Biochemist: The target is a flavin reductase from Micromonospora, and the site is mostly loops, with a few helical residues. The binder is a nanobody, numbered sequentially rather than by an antibody scheme.

Target: MISHQLGQPPDGPTPDRPRPYPLHATPHTPLRPMWCCRACGRPWPCPMARLLLKTEYEDNQIGLAIYLCGLFYEATRDLYRLNPDDAPAPADMFARFVAWGPHRRPIIRG

Starting nanobody: QVQLQESGGGLVQPGGSLRLSCAASGFEVRSVLMSWVRQAPGEGREWVSSIFPRDGSTYYADSVKGRFTIARDNVKNTLYLLMDSLKSDDTAVYYCAKLGKLDPYVYRIQYWGQGTQVTVSS

Predicted complex (target, then binder):
């Protein structure tokens, strides 16, 4: 299981400000079964989630690929159950969940 | 123009019941994916329940299944969360959330309300 981001999230939103769309204090992890970001509400993985995962797995690209493929499977199942009439296309789900993450590092500069 | 106003929170003993309300304006609750999300002190936000626009299918987090019921009143344009058998772990601010679709299966949270505090005495 991936550990939560560094430490506890910051405090919640300030009471003085209108909040049609609060973006505070919560890890950028998926809110299932809709797979939107708990912190920012954008489709998960959001830009911050992608950055954090790439940083965490910087030295373990195979581990990242395995983890993202697991999420790809779970997200596909969740989203299909929510909207069976319009099943997720596998290519779109791969692009959303997996393709942005793993990469080959140049080894030659060593 | 979109507004969500939660109410009905309060202090209750373990085993007690509450009904939360979310009065919506600027859209029809029956037309969109509506959810309840909660946040306990020092924790991240946790999904509680959702009700879907087309057939009104309902979904619940395992932690609340069998105890909570999500419902909507399309005439009053109001979302409800009926909470029974409350536990201390249910203590949180409860938010009503309006979700939108960017694509047939790509969801985002568009708006959250101000929240209503539920406190279950220890």
């Amino acid at each position: 299981m991936i550990s939560h981001q560094l430490g506890q999230p910051p405090d919640g939103p300030t009471p003085d400000r209108p909040r049609p769309y609060p973006l505070h204090a919560t890890p950028h992890t998926p809110l299932r079964p809709m797979w939107c970001c708990r912190a920012c509400g954008r489709p998960w993985p959001c830009p911050m989630a992608r950055l954090l995962l790439k940083t965490e797995y910087e030295d373990n690209q195979i581990g990242l690929a395995i983890y993202l493929c697991g999420l790809f499977y779970e997200a596909t199942r969740d989203l299909y159950r929510l909207n069976p009439d319009d099943a997720p296309a596998p290519a779109d789900m791969f692009a959303r969940f997996v393709a942005w993450g793993p990469h080959r590092r140049p080894i030659i500069r060593g | 123009q979109v507004q969500l106003q939660e109410s009905g929170g309060g202090l209750v003993q373990p085993g007690g019941s509450l009904r939360l309300s979310c009065a919506a304006s600027g859209f029809e609750v029956r037309s969109v994916l509506m959810s309840w999300v909660r946040q306990a002190p020092g924790e991240g936000r946790e999904w509680v329940s959702s009700i879907f626009p087309r057939d009104g299918s309902t979904y619940y987090a395992d932690s609340v299944k069998g105890r909570f019921t999500i419902a909507r009143d399309n005439v009053k344009n109001t979302l409800y969360l009926l909470m029974d058998s409350l536990k201390s772990d249910d203590t949180a601010v409860y938010y009503c959330a309006k979700l939108g679709k960017l694509d047939p299966y790509v969801y985002r949270i568009q708006y959250w309300g101000q929240g209503t505090q539920v406190t279950v005495s220890s």

Structural biologist: Every structure and binding outcome here is a computer prediction, with nothing measured.

Biochemist: What happens with Y59A in the nanobody's CDR2 and Y107L in its CDR3?

Structural biologist: The start cannot be reliably placed on the target, so neither tyrosine has known contacts. The pair is expected to hurt. Placement stays uncertain, leaving no structural explanation.

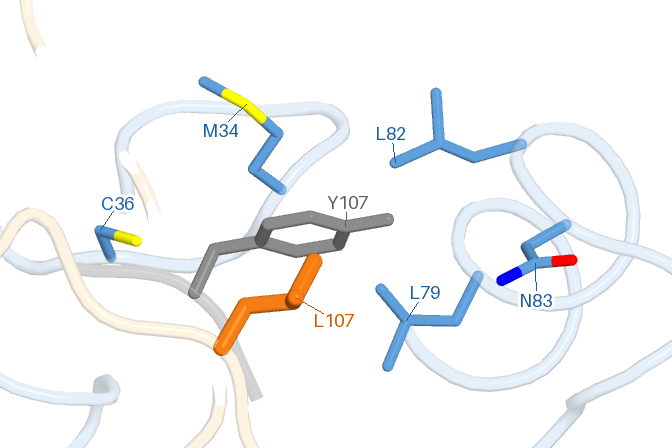
Y107L near target M34, L79 and L82, with the old side chain gray, the new orange and target residues blue. Only one of the repeated predictions is pictured each time, with dashes for its possible hydrogen bonds; some don't hold up in repeat predictions, and the text doesn't count them.

Biochemist: And Y105D, in CDR3?

Structural biologist: This tyrosine's partners are also unknown. Aspartate is expected to hurt, again without a dependable structure to say why. The start remains the running best.

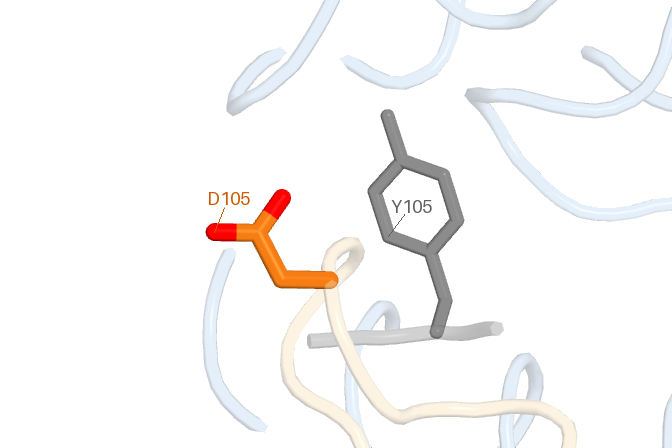
Y105D, with no target residue near enough to draw.

Biochemist: What about Y59V with D103G in CDR3?

Structural biologist: Neither old residue has contacts to go on. Together the edits are expected to help greatly, making this the running best. The nanobody now settles into place, with V59 against target L82 and G103 making no lasting contact. Valine may suit that hydrophobic spot, and glycine may free the loop, but their contributions cannot be separated.

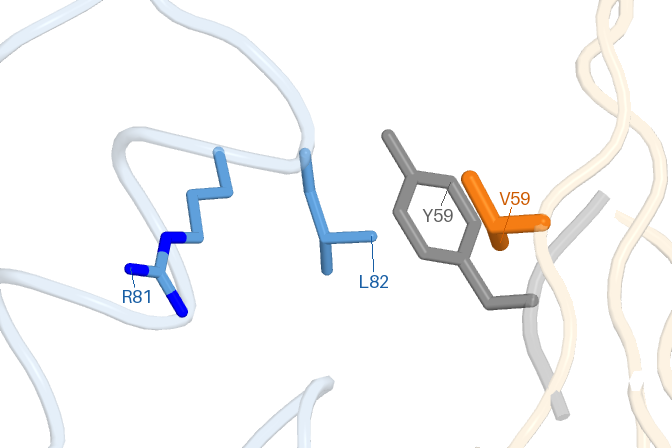
Y59V beside target R81 and L82.

Biochemist: Building on that, L33T in CDR1 with Y105K?

Structural biologist: L33 grazes target M34. Y105 lies against target L79, Y80, D86, A87, P88 and M93, its backbone hydrogen-bonding to R96. This design is expected to hurt. The nanobody shifts, and T33 has no steady partner. K105 adds hydrogen bonds to target N83 and D86 but leaves A87 and M93. These mixed changes do not show which edit is responsible.

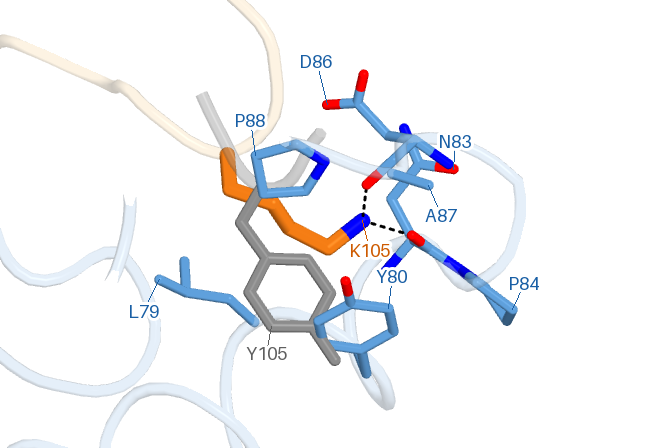
Y105K among target L79, Y80, N83, D86 and P88.

Biochemist: How do L102N and Y107R fare in CDR3?

Structural biologist: L102 rests on target P43, and Y107 on target M34 and L79. Replacing both is expected to hurt badly. No reliable placement remains, perhaps because polar and charged groups suit these hydrophobic partners poorly.

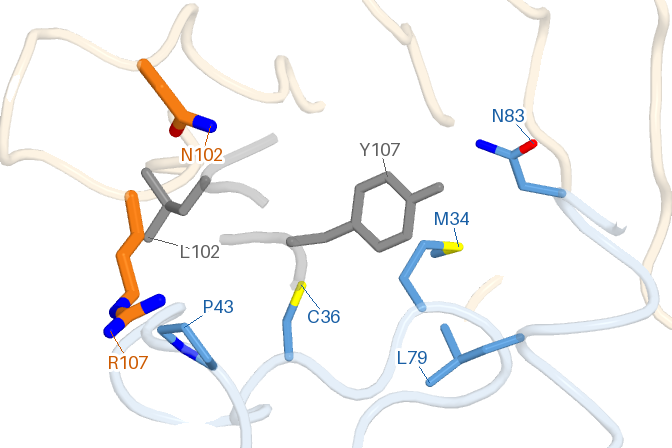
Y107R and L102N with target M34, P43 and L79.

Biochemist: And Y107V with R108I?

Structural biologist: Y107 covers target M34 and L79, while R108 leans on target P43. These edits are also expected to hurt greatly, and the binding geometry becomes uncertain. Both replacements are hydrophobic, so reach and shape may matter too.

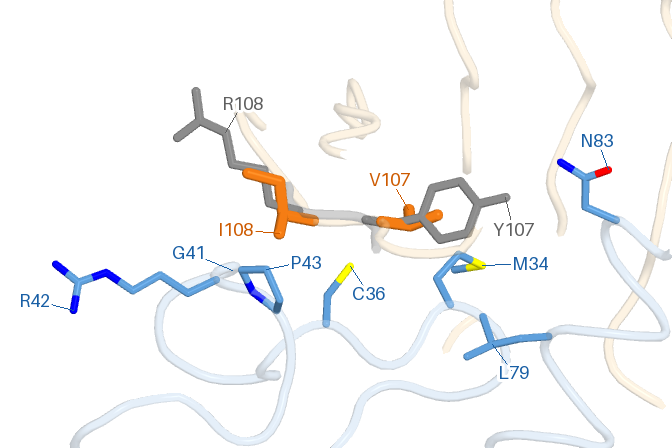
R108I and Y107V near target M34, R42, P43 and L79.

Biochemist: What of S50V in CDR2 with Y107M?

Structural biologist: S50 just brushes target M34, one of Y107's partners. The combination is expected to hurt severely, leaving no trustworthy arrangement. Methionine may be a poor substitute for the aromatic ring, though valine could also be responsible.

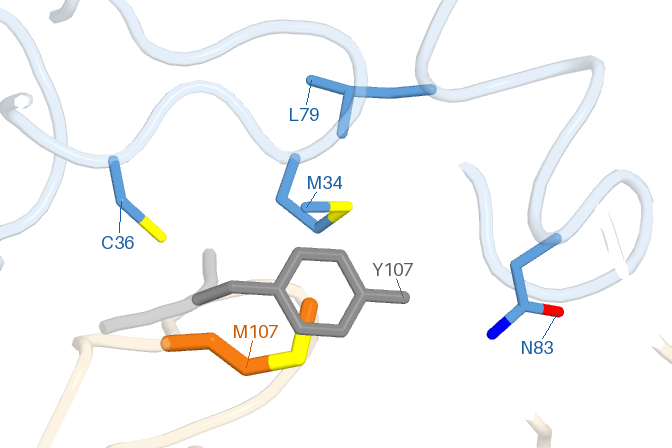
Y107M near target M34 and L79.

Biochemist: And L99K alone, in CDR3?

Structural biologist: L99 sits against target M34. Lysine is expected to hurt a great deal, and the complex is no longer well defined. The likely cost is a charge where leucine offers hydrophobic packing.

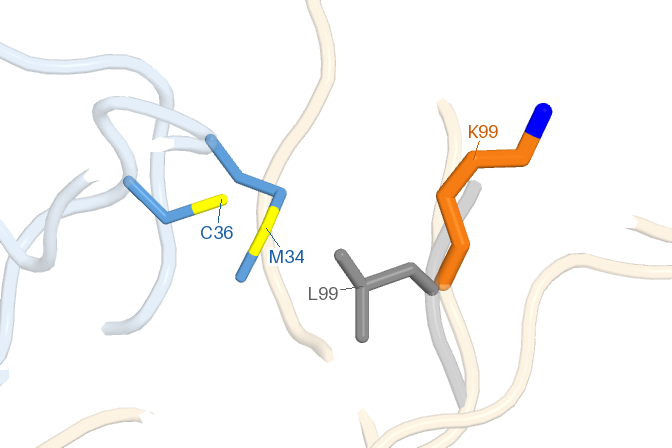
L99K beside target M34 and C36.

Biochemist: What about V106F with I109Q, in the same loop?

Structural biologist: V106 touches target P43. I109 fits against target C36 and G41, with a backbone-to-backbone hydrogen bond to the glycine. This pair is expected to hurt sharply. Its contacts cannot be assigned, but phenylalanine might crowd the proline, or glutamine might be too polar. The running best still carries only Y59V and D103G.

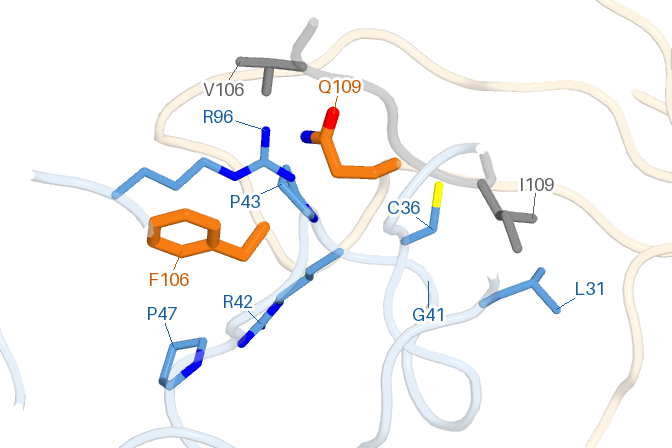
I109Q and V106F with target C36, G41 and P43.

Biochemist: How about F52N in CDR2 with Y105G?

Structural biologist: F52 rests on target L82, and Y105 has its broad contact around target L79 and P88. The edits are expected to help greatly, and both join the running best. In a shifted pose, N52 hydrogen-bonds to the backbone of target L82 and touches N83, while G105's backbone bonds to target D86 and R96. Binder K101 reaches target D86, and binder Y107 reaches target L82. However, binder P104 loses its packing on target D86, and binder D55 nears the like-charged target D85. Shedding bulk may allow closer hydrogen bonding, though neither edit earns the credit alone.

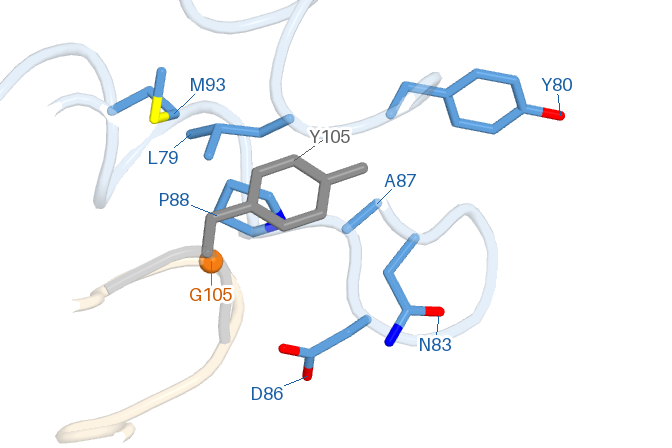
Y105G amid target L79, Y80, D86, P88 and M93.

Biochemist: From there, what does L33M do?

Structural biologist: L33 now lies against target L82. Methionine is expected to help, so it is carried forward. It keeps that contact, while binder V37 gains target L31 and binder N52 adds a hydrogen bond to target N83. A flexible hydrophobic chain may let its neighbors seat better.

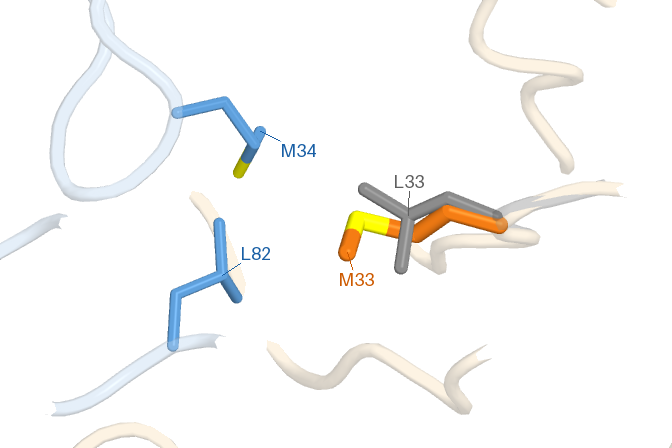
L33M with target M34 and L82.

Biochemist: And N52F with P104D?

Structural biologist: N52 hydrogen-bonds to target L82 and N83, while P104 skims target D86, A87 and P88. This is expected to hurt. F52 retains contact but no hydrogen bonds, and D104 sits near target D86, suggesting repulsion. The nanobody also moves, separating its V59 from target L82 and costing its G105 a bond to target D86.

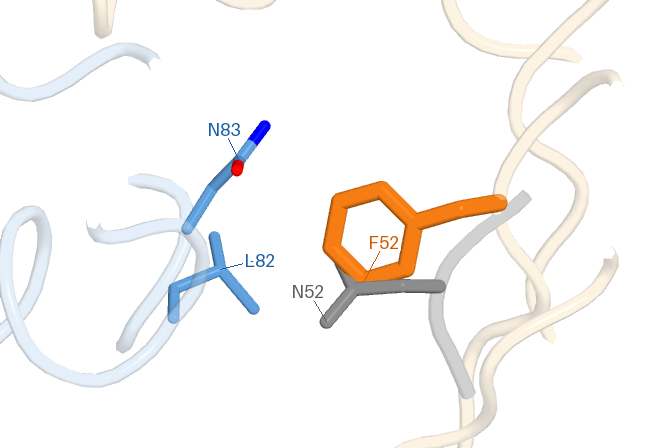
N52F beside target L82 and N83.

Biochemist: What if P104D comes with G105N?

Structural biologist: P104 makes only those glancing contacts, and G105 bonds through its backbone to target D86 and R96. The design is expected to hurt badly. D104 again approaches target D86. N105 touches target L79 and P88 and keeps a bond to D86, but loses R96. As the pose shifts, binder N52 loses its bond to target N83, and binder K101 and Y107 their packing on target D86 and M34, respectively. Repulsion and an altered loop shape may both contribute.

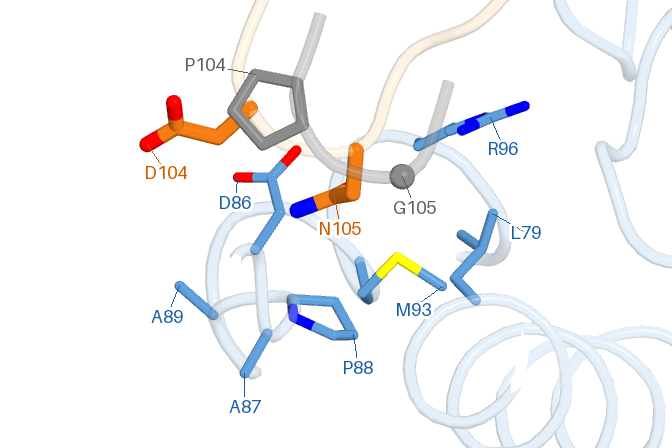
G105N and P104D near target L79, D86, P88 and R96.

Biochemist: And D55S in CDR2 with Q110A in CDR3?

Structural biologist: D55 lies near the negative target D85, and Q110 hardly reaches target R17. Predicted binding is essentially unchanged, so the running best stands. Neither replacement holds a contact, suggesting that these positions matter little.

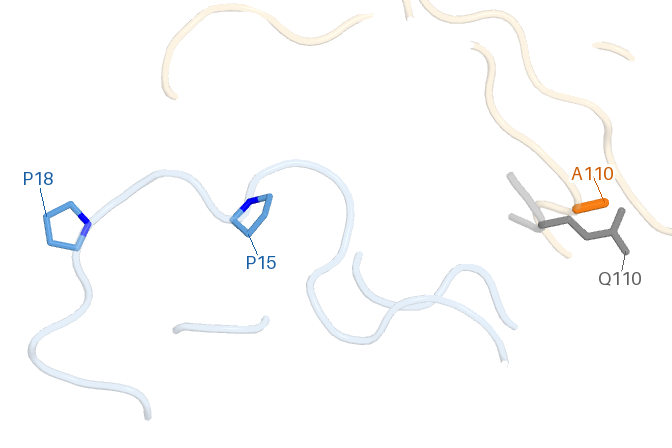
Q110A with target P15 and P18.

Biochemist: What does Y111F do, in CDR3?

Structural biologist: Y111 lightly brushes the target loop from P15 to P18. Removing its hydroxyl is expected neither to help nor to hurt, and the edit is left behind. The pose shifts and F111 has no steady partner, so those contacts seem dispensable.

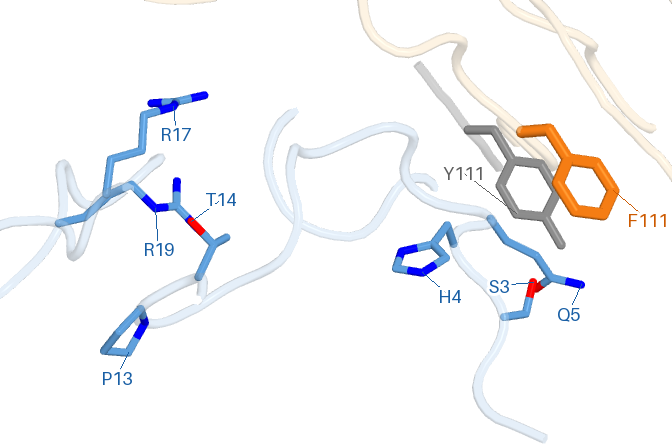
Y111F near target P13, T14, R17 and R19.

Biochemist: How does N52L fare with I109E?

Structural biologist: N52 bonds to target L82 and N83, and I109 nestles against target C36 and G41. Changing both is expected to hurt greatly. The nanobody moves, with L52 touching target N83 but making neither hydrogen bond. E109 keeps target C36 and the backbone bond to G41, yet no longer packs against that glycine, and binder Y107 loses a hydrogen bond to target D86. Lost polar bonds and a charge in a nonpolar spot may share the blame.

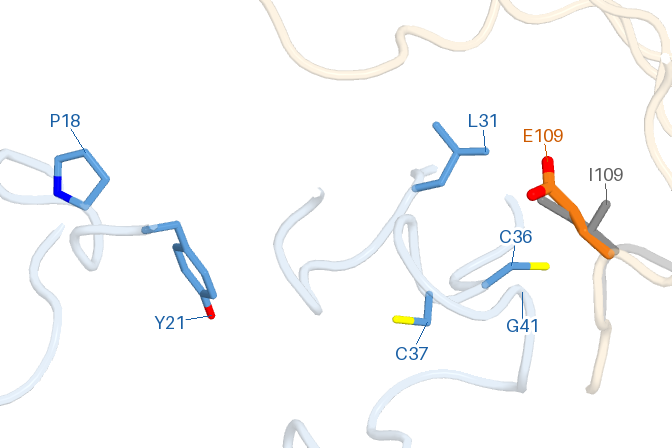
I109E near target Y21, L31, C36 and G41.

Biochemist: And S35M, in CDR1?

Structural biologist: S35 scarcely meets target M34. The edit is expected to make little difference and is not kept. M35 packs against that methionine, and in a shifted pose binder W47 replaces V37 on target L31. Binder D55 leaves target D85, but binder N52 loses its bond to target N83, so gains and losses may cancel.

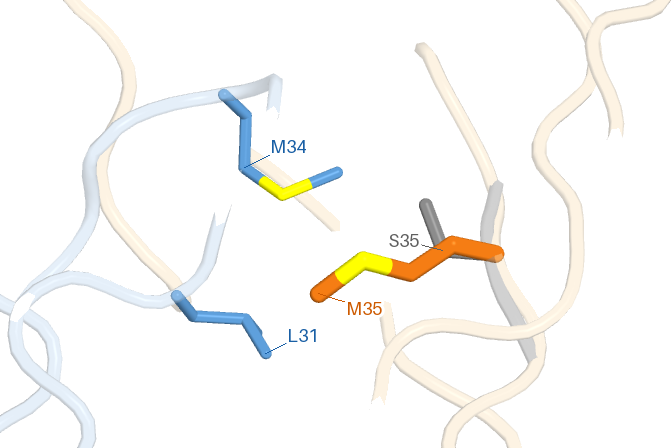
S35M beside target L31 and M34.

Biochemist: Which design comes out best overall?

Structural biologist: The one carrying L33M, F52N, Y59V, D103G and Y105G. It is predicted to bind far better than the start, with a confidently modelled interface.

Best design: QVQLQESGGGLVQPGGSLRLSCAASGFEVRSVMMSWVRQAPGEGREWVSSINPRDGSTVYADSVKGRFTIARDNVKNTLYLLMDSLKSDDTAVYYCAKLGKLGPGVYRIQYWGQGTQVTVSS

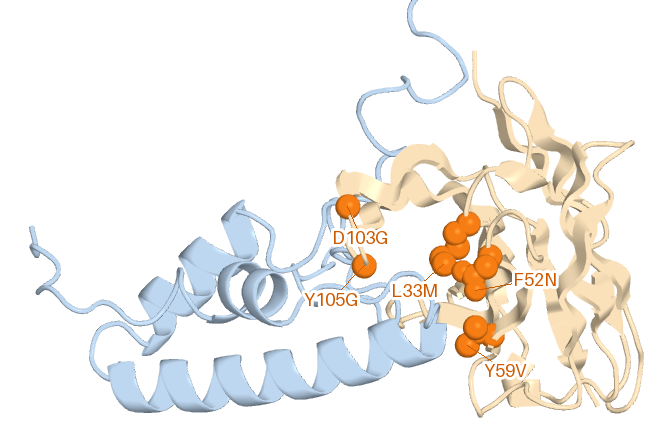
The whole complex, with the target pale blue, the nanobody pale orange and the side chains that differ from the start as orange spheres.

Biochemist: So what does this target want from a binder?

Structural biologist: The predictions favor a largely hydrophobic CDR3 face: L99 on target M34, an aromatic Y107 across target M34, L79 and L82, and I109 against target C36 and G41. Binder L102, V106 and R108 gather around target P43, while nonpolar M33 and V59 cover target L82. Beside this packing, they favor polar contacts: asparagine at binder position 52 bonding to target L82 and N83, glycine at 105 offering its backbone to target D86 and R96, and K101 forming a salt bridge with target D86. Glycine at binder position 103 may help indirectly.

They disfavor lysine at binder position 99 and, on the weaker evidence of paired edits, replacing Y107, polar side chains at 102 or 109, hydrophobic ones at 52, and an acid at 104 beside target D86. Binder positions 35, 55, 110 and 111 appear to tolerate change.